# Side-chain requirements of a minibinder for a bacterial HxlR-type protein

The site addressed on this bacterial HTH hxlR-type domain-containing protein poses a problem of mixed chemistry. A phenylalanine, a leucine and several prolines lie among serines, glutamates and numerous arginines. A partner has to cover nonpolar surface while compensating any polar group that it shields from water.

The target sequence is: MARKVRCPVAYSLDIVGDRWTLQIIRDLLRGHTRFSDLRNTVEGIPGSVLSERLRLLEREGILERRQYSDHPPRAEYLLTAKGHSLGVVVGALSSWGERYAEHDLSLVDNECGHGVSVVYHCETCGRAAPRSRIRIVEAT

The starting design, a helical minibinder of 67 residues, is: NEPIEIMAGAVGDADTRAQKEDAVSMVVREVPEEDLDETFALMFEYAKDDPELHAIVERHQAAVAAQ

In silico complex, binder last:
Amino acid sequence: MARKVRCPVAYSLDIVGDRWTLQIIRDLLRGHTRFSDLRNTVEGIPGSVLSERLRLLEREGILERRQYSDHPPRAEYLLTAKGHSLGVVVGALSSWGERYAEHDLSLVDNECGHGVSVVYHCETCGRAAPRSRIRIVEAT
Amino acid sequence: NEPIEIMAGAVGDADTRAQKEDAVSMVVREVPEEDLDETFALMFEYAKDDPELHAIVERHQAAVAAQ
Repeated sequence: MARKVRCPVAYSLDIVGDRWTLQIIRDLLRGHTRFSDLRNTVEGIPGSVLSERLRLLEREGILERRQYSDHPPRAEYLLTAKGHSLGVVVGALSSWGERYAEHDLSLVDNECGHGVSVVYHCETCGRAAPRSRIRIVEAT
Repeated sequence: NEPIEIMAGAVGDADTRAQKEDAVSMVVREVPEEDLDETFALMFEYAKDDPELHAIVERHQAAVAAQ
């Protein structure tokens, strides 16, 4: 299927722009790997919606389905490297929501336990760039 | 039908009778009516070596047929 390439945001939203997909990825990142676990942790998700989202994410290379038992047949859903790269997106969304919601999860560094934030990193300068200096330009 | 196959995997996730009942009930409730025959065939494959699960799937199939 040919895909119209215009804006990276629009491309990303075609995959993760529904209300469920980033919540599924959040819970995969938290270590939930089974269909039944995800159905329970993603509040309110219908089973049919979860199954369609998992199929799409597998087709997009964001997760892999791994069968770990033959009798009864059982599968796990494991994030790929592409899927793990969405962690920063979940974190940014969570951080924004955290400021305006009663109930939230926190981003912490696993070694020191301190809260962390999402920043722009300039690869050339080797350090964080302030939001006020960030602008979008056309690619050439 | 891959979304049906994925959702039926919830039946394979179930260990207790209550979990089996919940999984089968969810699958039957949420699969479109035109796909139910295929879905039951798949759930029976998952129940091949599980008499408890097999009985649960049979009961739901019979209940659907009675409607």

All structures and binding outcomes described here are computed rather than measured. Each variant is made from the template, meaning the best design at that point, and is compared with it.

## Helix 1 and the surface around target Phe35

The predicted affinity conferred by E2D+M7Q falls far below that of the template. In the starting design, binder Glu2 rests against target Arg55, near the like charge of Glu58, and binder Met7 covers target Phe35, Gly47 and Ser48. The variant cannot be placed reliably on the target. A shorter acid at position 2 or a polar amide at position 7 could each be costly, and the pair does not separate them.

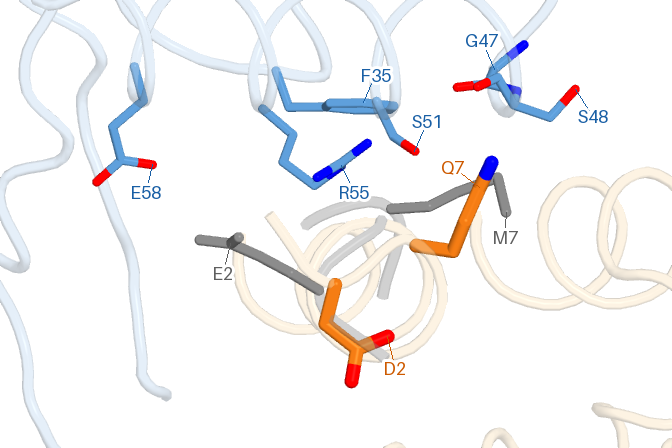
E2D+M7Q is overlaid on the template's pose near target Phe35, Gly47, Arg55 and Glu58, with old side chains gray, new ones orange and target residues blue. The close-ups each come from a single predicted structure, whose polar contacts are dashed; some don't hold up in repeat predictions, and the text doesn't count them.

With D13K, the binder is predicted to hold the target much less tightly. Binder Asp13, in helix 1, hydrogen-bonds to the backbone of target Phe35 and Ser36 and to the Ser36 side chain. No dependable arrangement emerges for the lysine variant. A lysine ammonium group cannot accept hydrogen bonds as a carboxylate does, and its charge is probably unwelcome among the target's arginines.

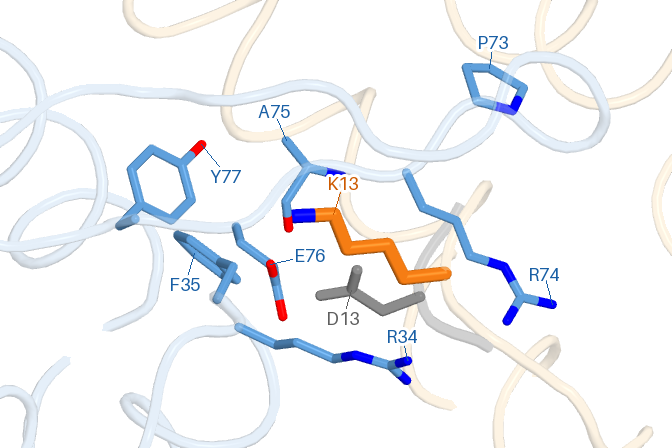
D13K is superimposed on the template's pose beside target Arg34, Phe35, Pro73 and Arg74.

Compared with the template, the A10K+M26Q variant is judged far worse in modelled binding. Binder Ala10 in helix 1 and Met26 in helix 2 both touch target Phe35, and the methionine also lies along target Arg39. The variant's position is uncertain. Bringing a long cation and an amide to the aromatic ring plausibly spoils its nonpolar covering, though neither change is tested alone.

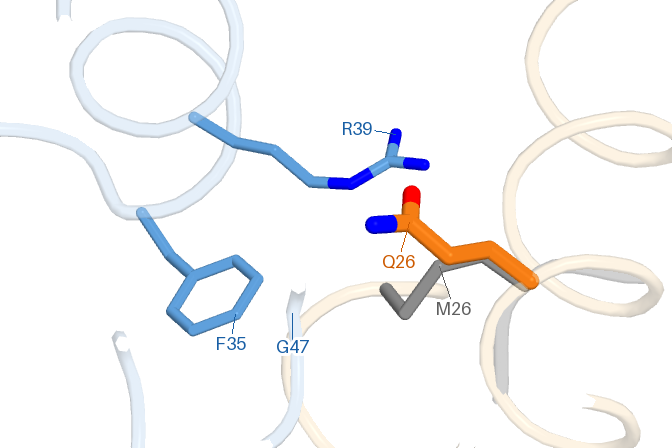
M26Q is laid onto the template's pose with target Phe35, Arg39 and Gly47.

The computed affinity conferred by M7T trails that of the template by a wide margin. The contacts of binder Met7 with target Phe35, Gly47 and Ser48 give way to a poorly defined complex. Threonine is short, polar and branched at the β-carbon, so it probably fails to span this surface and may also weaken the helix.

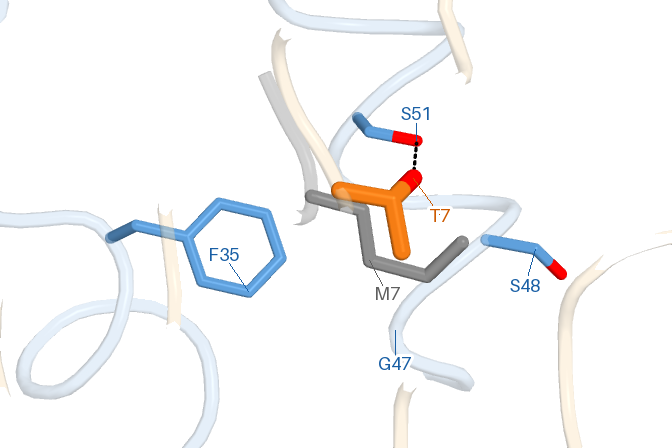
M7T is shown with target Phe35, Gly47, Ser48 and Ser51.

With M7F+G12N, the binder is expected to bind far less tightly. Besides replacing the methionine, this variant alters binder Gly12, whose backbone hydrogen-bonds to target Arg74. Its own contacts cannot be assigned with confidence. Phenylalanine keeps position 7 hydrophobic, but a rigid ring may fit badly where a flexible chain lies. The asparagine could also contribute to the loss.

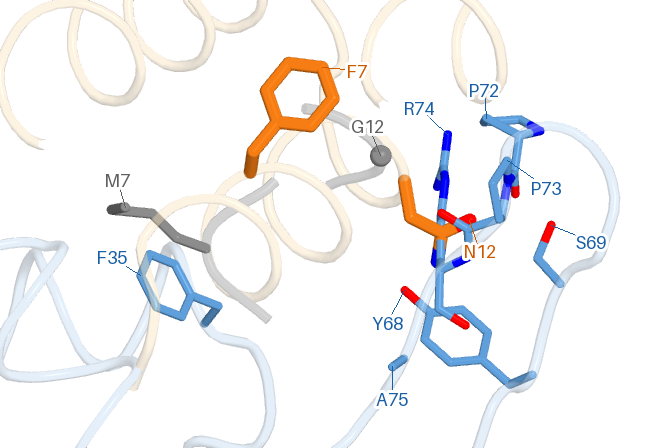
M7F+G12N is overlaid on the template's pose near target Phe35, Pro72, Pro73 and Arg74.

## Contacts across the three helices

Set against the template, the Y46F variant is judged worse in predicted binding. Binder Tyr46, in helix 3, leans on target Pro73. Phenylalanine retains the ring and lacks only the hydroxyl, yet the variant has no reliable placement. The tyrosine makes no identified hydrogen bond to the target, so the contacts leave this loss unexplained.

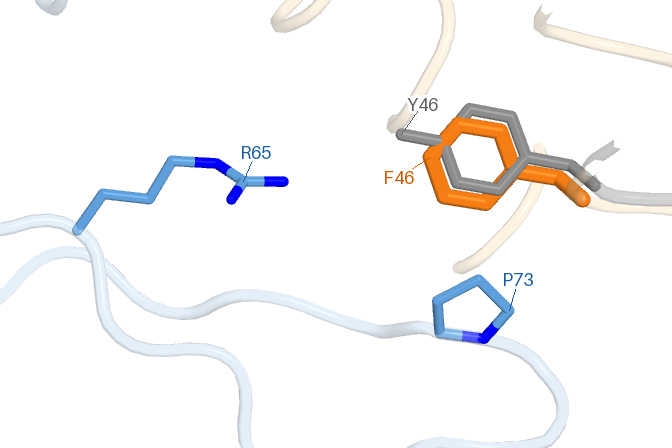
Y46F is shown with target Arg65 and Pro73.

The modelled affinity conferred by E30F lies far below that of the template. Binder Glu30, in helix 2, touches target Pro46 and hydrogen-bonds to the backbone of Gly47 and Ser48 and to the Ser48 hydroxyl. A phenyl ring can form none of these bonds, which probably explains why no well-defined complex results.

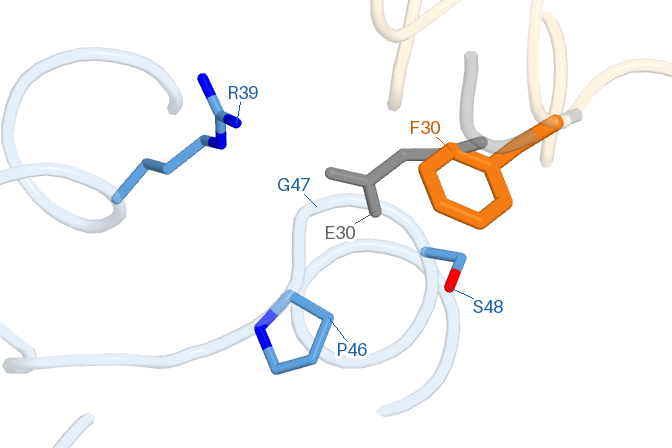
E30F appears beside target Arg39, Pro46, Gly47 and Ser48.

With M7A, the binder is predicted to attach much more weakly. Its position on the target is unresolved, and a methyl group is unlikely to cover target Phe35, Gly47 and Ser48 as methionine does. Because alanine favors helices, lost packing is a better common explanation for M7A and M7T than helix destabilization.

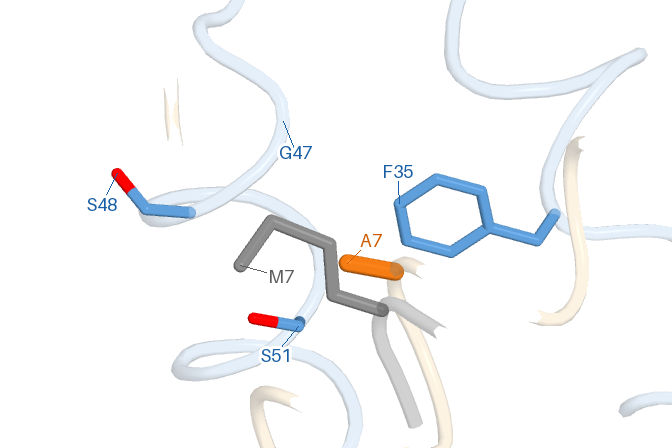
M7A is shown with target Phe35, Gly47, Ser48 and Ser51.

The I6Q+G12L variant is judged worse than the template in computed binding. Binder Ile6 nestles among target Phe35, Ser51, Leu54 and Arg55, while the backbone of binder Gly12 engages target Arg74. The variant yields no trustworthy geometry. An amide probably suits the largely nonpolar surroundings of position 6 poorly, but its effect cannot be separated from the added bulk at position 12.

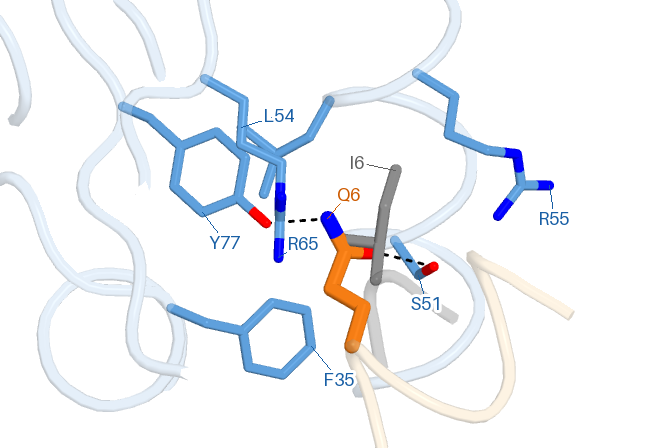
I6Q is shown among target Phe35, Ser51, Leu54 and Arg55.

The affinity expected from D15E+M26L falls far short of the template's. Binder Asp15, in a loop, forms a salt bridge with target Arg74, and binder Met26 contacts target Phe35 and Arg39. Both changes preserve chemical class, yet the binding mode becomes uncertain, suggesting that length or shape matters at one or both positions. The starting design remains the template.

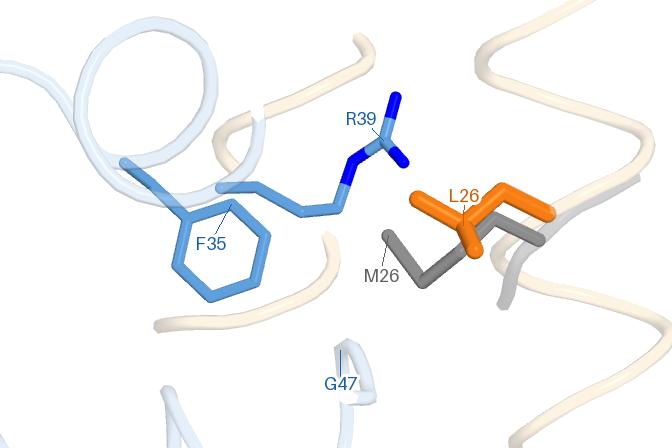
M26L appears with target Phe35, Arg39 and Gly47.

## Helix 1 from end to end

With P3V+G12S, the binder is predicted to bind far more tightly. Binder Val3 keeps the proline's backbone hydrogen bond to target Ser51 and its contacts with Glu52 and Arg55. Binder Ser12 retains the backbone bond to target Arg74, and now also touches Pro72 and hydrogen-bonds to the Pro73 backbone. Elsewhere, binder Glu2 gains a salt bridge with target Arg59, and binder Asp13 loses its bond to the backbone of target Phe35.

A small hydroxyl side chain seems well matched to the target's proline loop, although valine may share the credit. Both changes are carried forward in the new template.

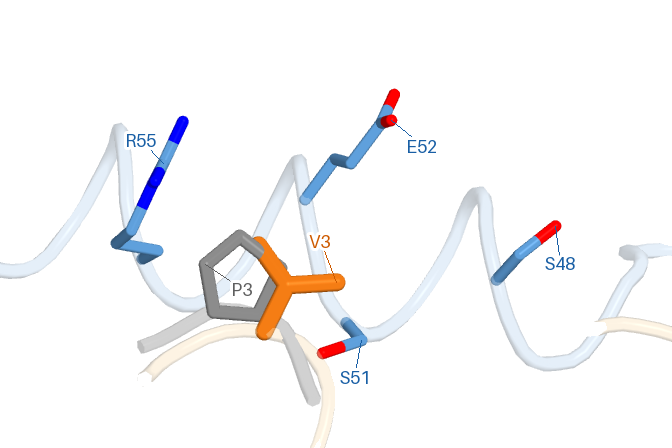
P3V is shown with target Ser48, Ser51, Glu52 and Arg55.

Against this template, the V3A variant is judged far worse in modelled binding. Where binder Val3 engages target Ser51, Glu52 and Arg55, alanine only grazes Ser51 and Arg55. Binder Glu2 loses its salt bridge with target Arg59, and binder Met7 loses a backbone hydrogen bond to target Ser51. New contacts of binder Met26 with target Phe35 and binder Glu30 with target Gly47 do not compensate. The bulk of valine or proline apparently helps seat this end of the helix.

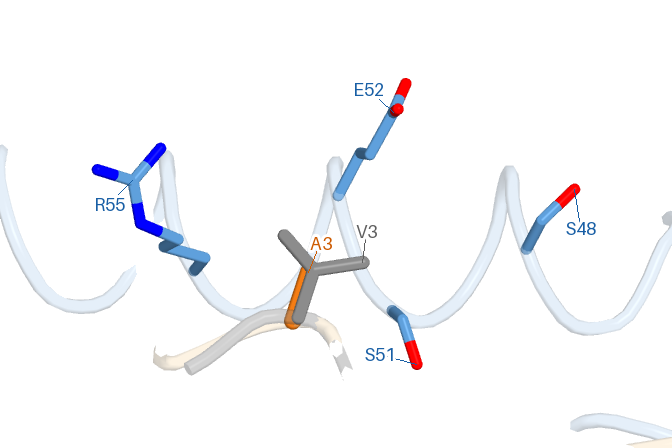
V3A appears beside target Ser48, Ser51, Glu52 and Arg55.

The predicted affinity conferred by I6H is far lower than that of the template. Histidine replaces an aliphatic side chain next to target Phe35 and Leu54 with a flat, polar ring, and the binder can no longer be positioned with confidence. Together with the earlier variant containing I6Q, this suggests that position 6 needs a nonpolar residue.

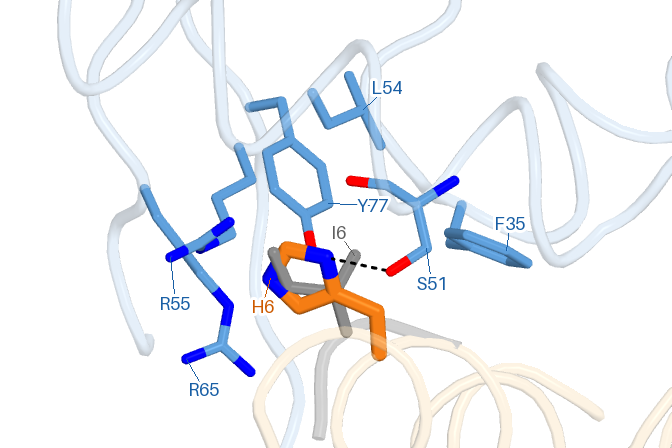
I6H is shown among target Phe35, Ser51, Leu54, Arg55, Arg65 and Tyr77.

With A8L, the binder is computed to grip the target much more tightly. Neither alanine nor leucine at this helix 1 position makes a persistent target contact. Binder Tyr46 gains a contact with target Pro72, while the salt bridges from binder Glu2 to target Arg59 and from binder Asp15 to target Arg74 disappear. These shifts do not readily explain the gain; leucine may instead improve packing within the binder. A8L is retained in the template.

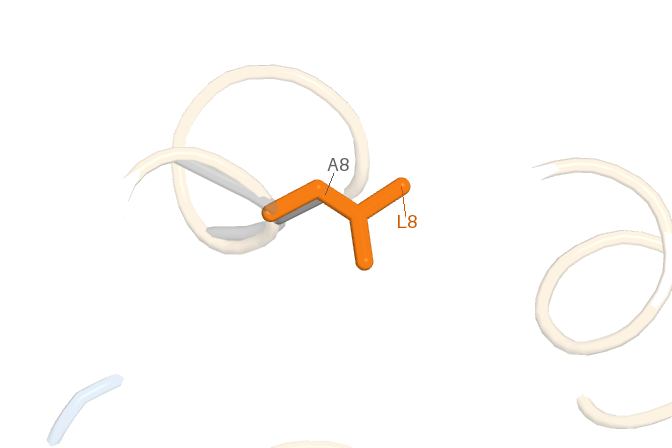
A8L is shown with no target residue near enough to be drawn.

## The charged and polar contacts

The R29Q+E30K variant is judged far worse than the template in predicted binding. Binder Arg29, in helix 2, sits near the like charge of target Arg39, and binder Glu30 hydrogen-bonds to target Gly47 and Ser48. The variant adopts no clear orientation. Glutamine might relieve some repulsion, but lysine cannot accept the glutamate's hydrogen bonds. In light of E30F, losing the carboxylate is the likelier cause.

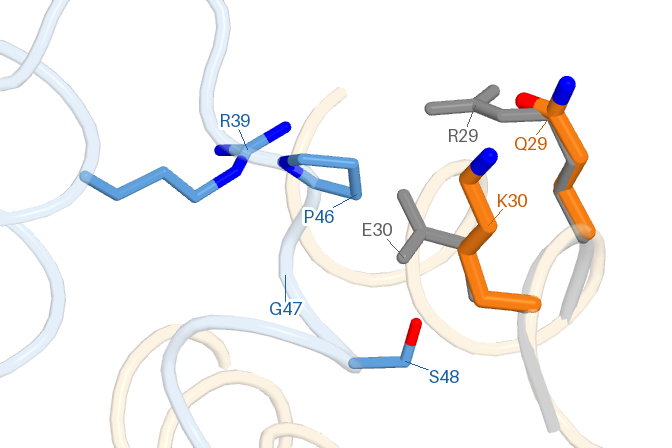
R29Q+E30K is superimposed on the template's pose near target Arg39, Pro46, Gly47 and Ser48.

The modelled affinity conferred by E2Q+M26I lags far behind that of the template. In the current template, binder Glu2 forms salt bridges with target Arg55 and Arg65. Glutamine still touches target Arg55 and gains a hydrogen bond to Glu58, but forfeits both bridges. At binder position 26, isoleucine keeps the contact with target Arg39 and loses that with Gly47. Binder Val3 also parts from target Glu52, while binder Glu30 gains contact with target Gly47. Lost charge pairing, shorter reach or both may be responsible.

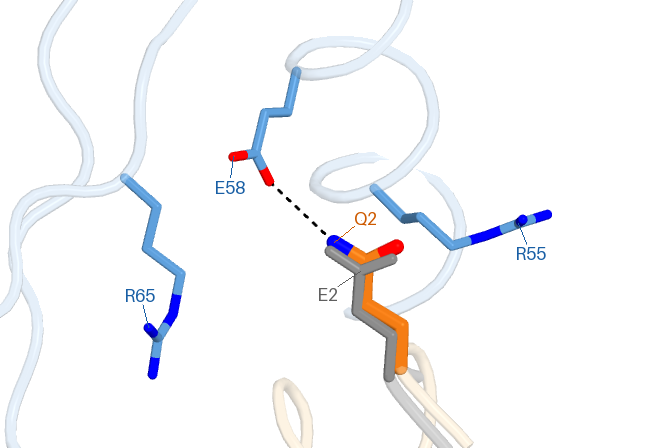
E2Q is shown with target Arg55, Glu58 and Arg65.

With D13L+Y46R, the binder is expected to bind much less tightly. In the template, binder Asp13 lies against target Arg34 and hydrogen-bonds to Ser36, and binder Tyr46 covers target Pro72 and Pro73. The variant's contacts are indeterminate. Leucine offers no side-chain hydrogen bonds, and arginine puts a cation in place of an aromatic ring. Earlier single changes at both positions suggest that either could be harmful.

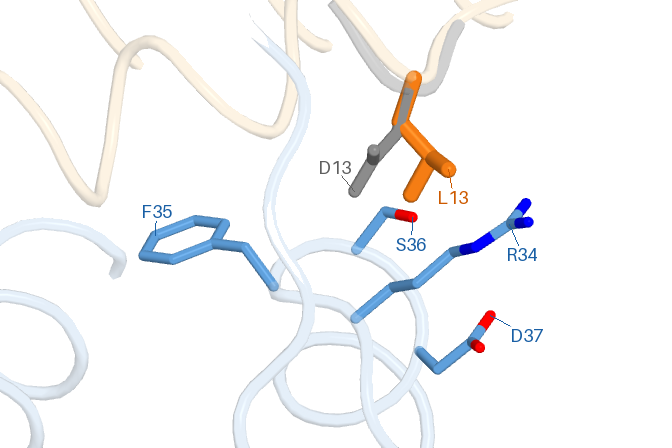
D13L is laid onto the template's pose beside target Arg34, Phe35, Ser36 and Asp37.

Compared with the template, the A10S+E30D variant is judged far worse in computed binding. Binder Ser10 touches target Phe35, as alanine does. Binder Asp30 keeps the hydrogen bonds to the backbone of target Gly47 and Ser48, but loses the bond to the Ser48 hydroxyl and the close fit against Pro46 and Ser48. The shorter acid probably lacks the necessary reach, although a hydroxyl beside the aromatic ring may also carry a cost.

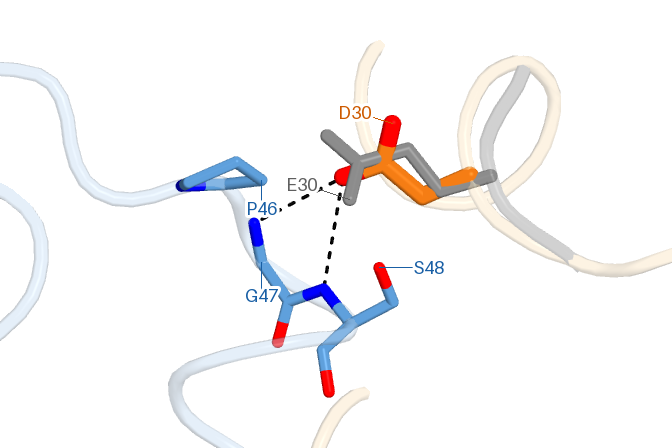
E30D appears with target Pro46, Gly47 and Ser48.

## The interface as a whole

The best design overall carries P3V+A8L+G12S. It is predicted to bind far better than the starting design, and its interface is modelled with confidence.

Its sequence is: NEVIEIMLGAVSDADTRAQKEDAVSMVVREVPEEDLDETFALMFEYAKDDPELHAIVERHQAAVAAQ

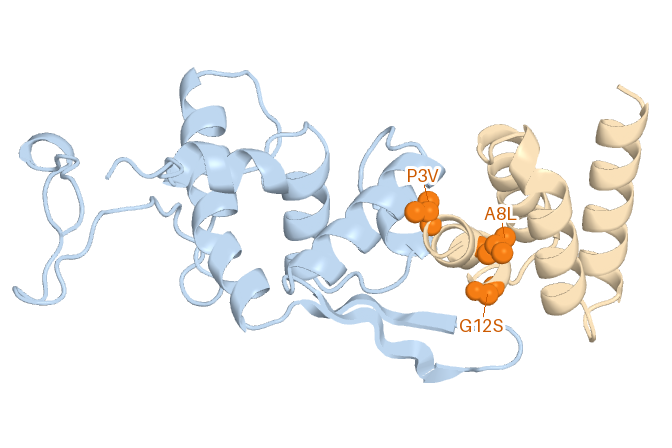
The whole final complex is shown with the target pale blue, the binder pale orange and the side chains that differ from the start as orange spheres.

The predictions favor a nonpolar center in which binder Ile6, Met7 and Ala10 surround target Phe35. Position 6 suits a branched aliphatic residue and position 7 a long, flexible one. Methionine at binder position 26, against target Arg39 and Gly47, and alanine at position 10 also appear worth keeping, though both are tested only in paired changes.

Around this center, the predictions favor acids of suitable length. Binder Asp13 bonds to target Ser36, binder Glu30 to target Gly47 and Ser48, and binder Glu2 to target Arg55 and Arg65. Binder Asp22 pairs with target Arg39 but is never varied. At the edges, the preferred binder residues are valine at position 3, with serine at 12 and tyrosine at 46 against target Pro72 and Pro73. Leucine is favored at position 8 despite making no steady contact with the target.

Designs fare better in these predictions when they avoid polar or shortened side chains in the center, alanine at position 3, and cationic or hydrophobic replacements for the hydrogen-bonding acids. Even changes that look conservative, such as removing the hydroxyl of binder Tyr46, can lower the predicted affinity.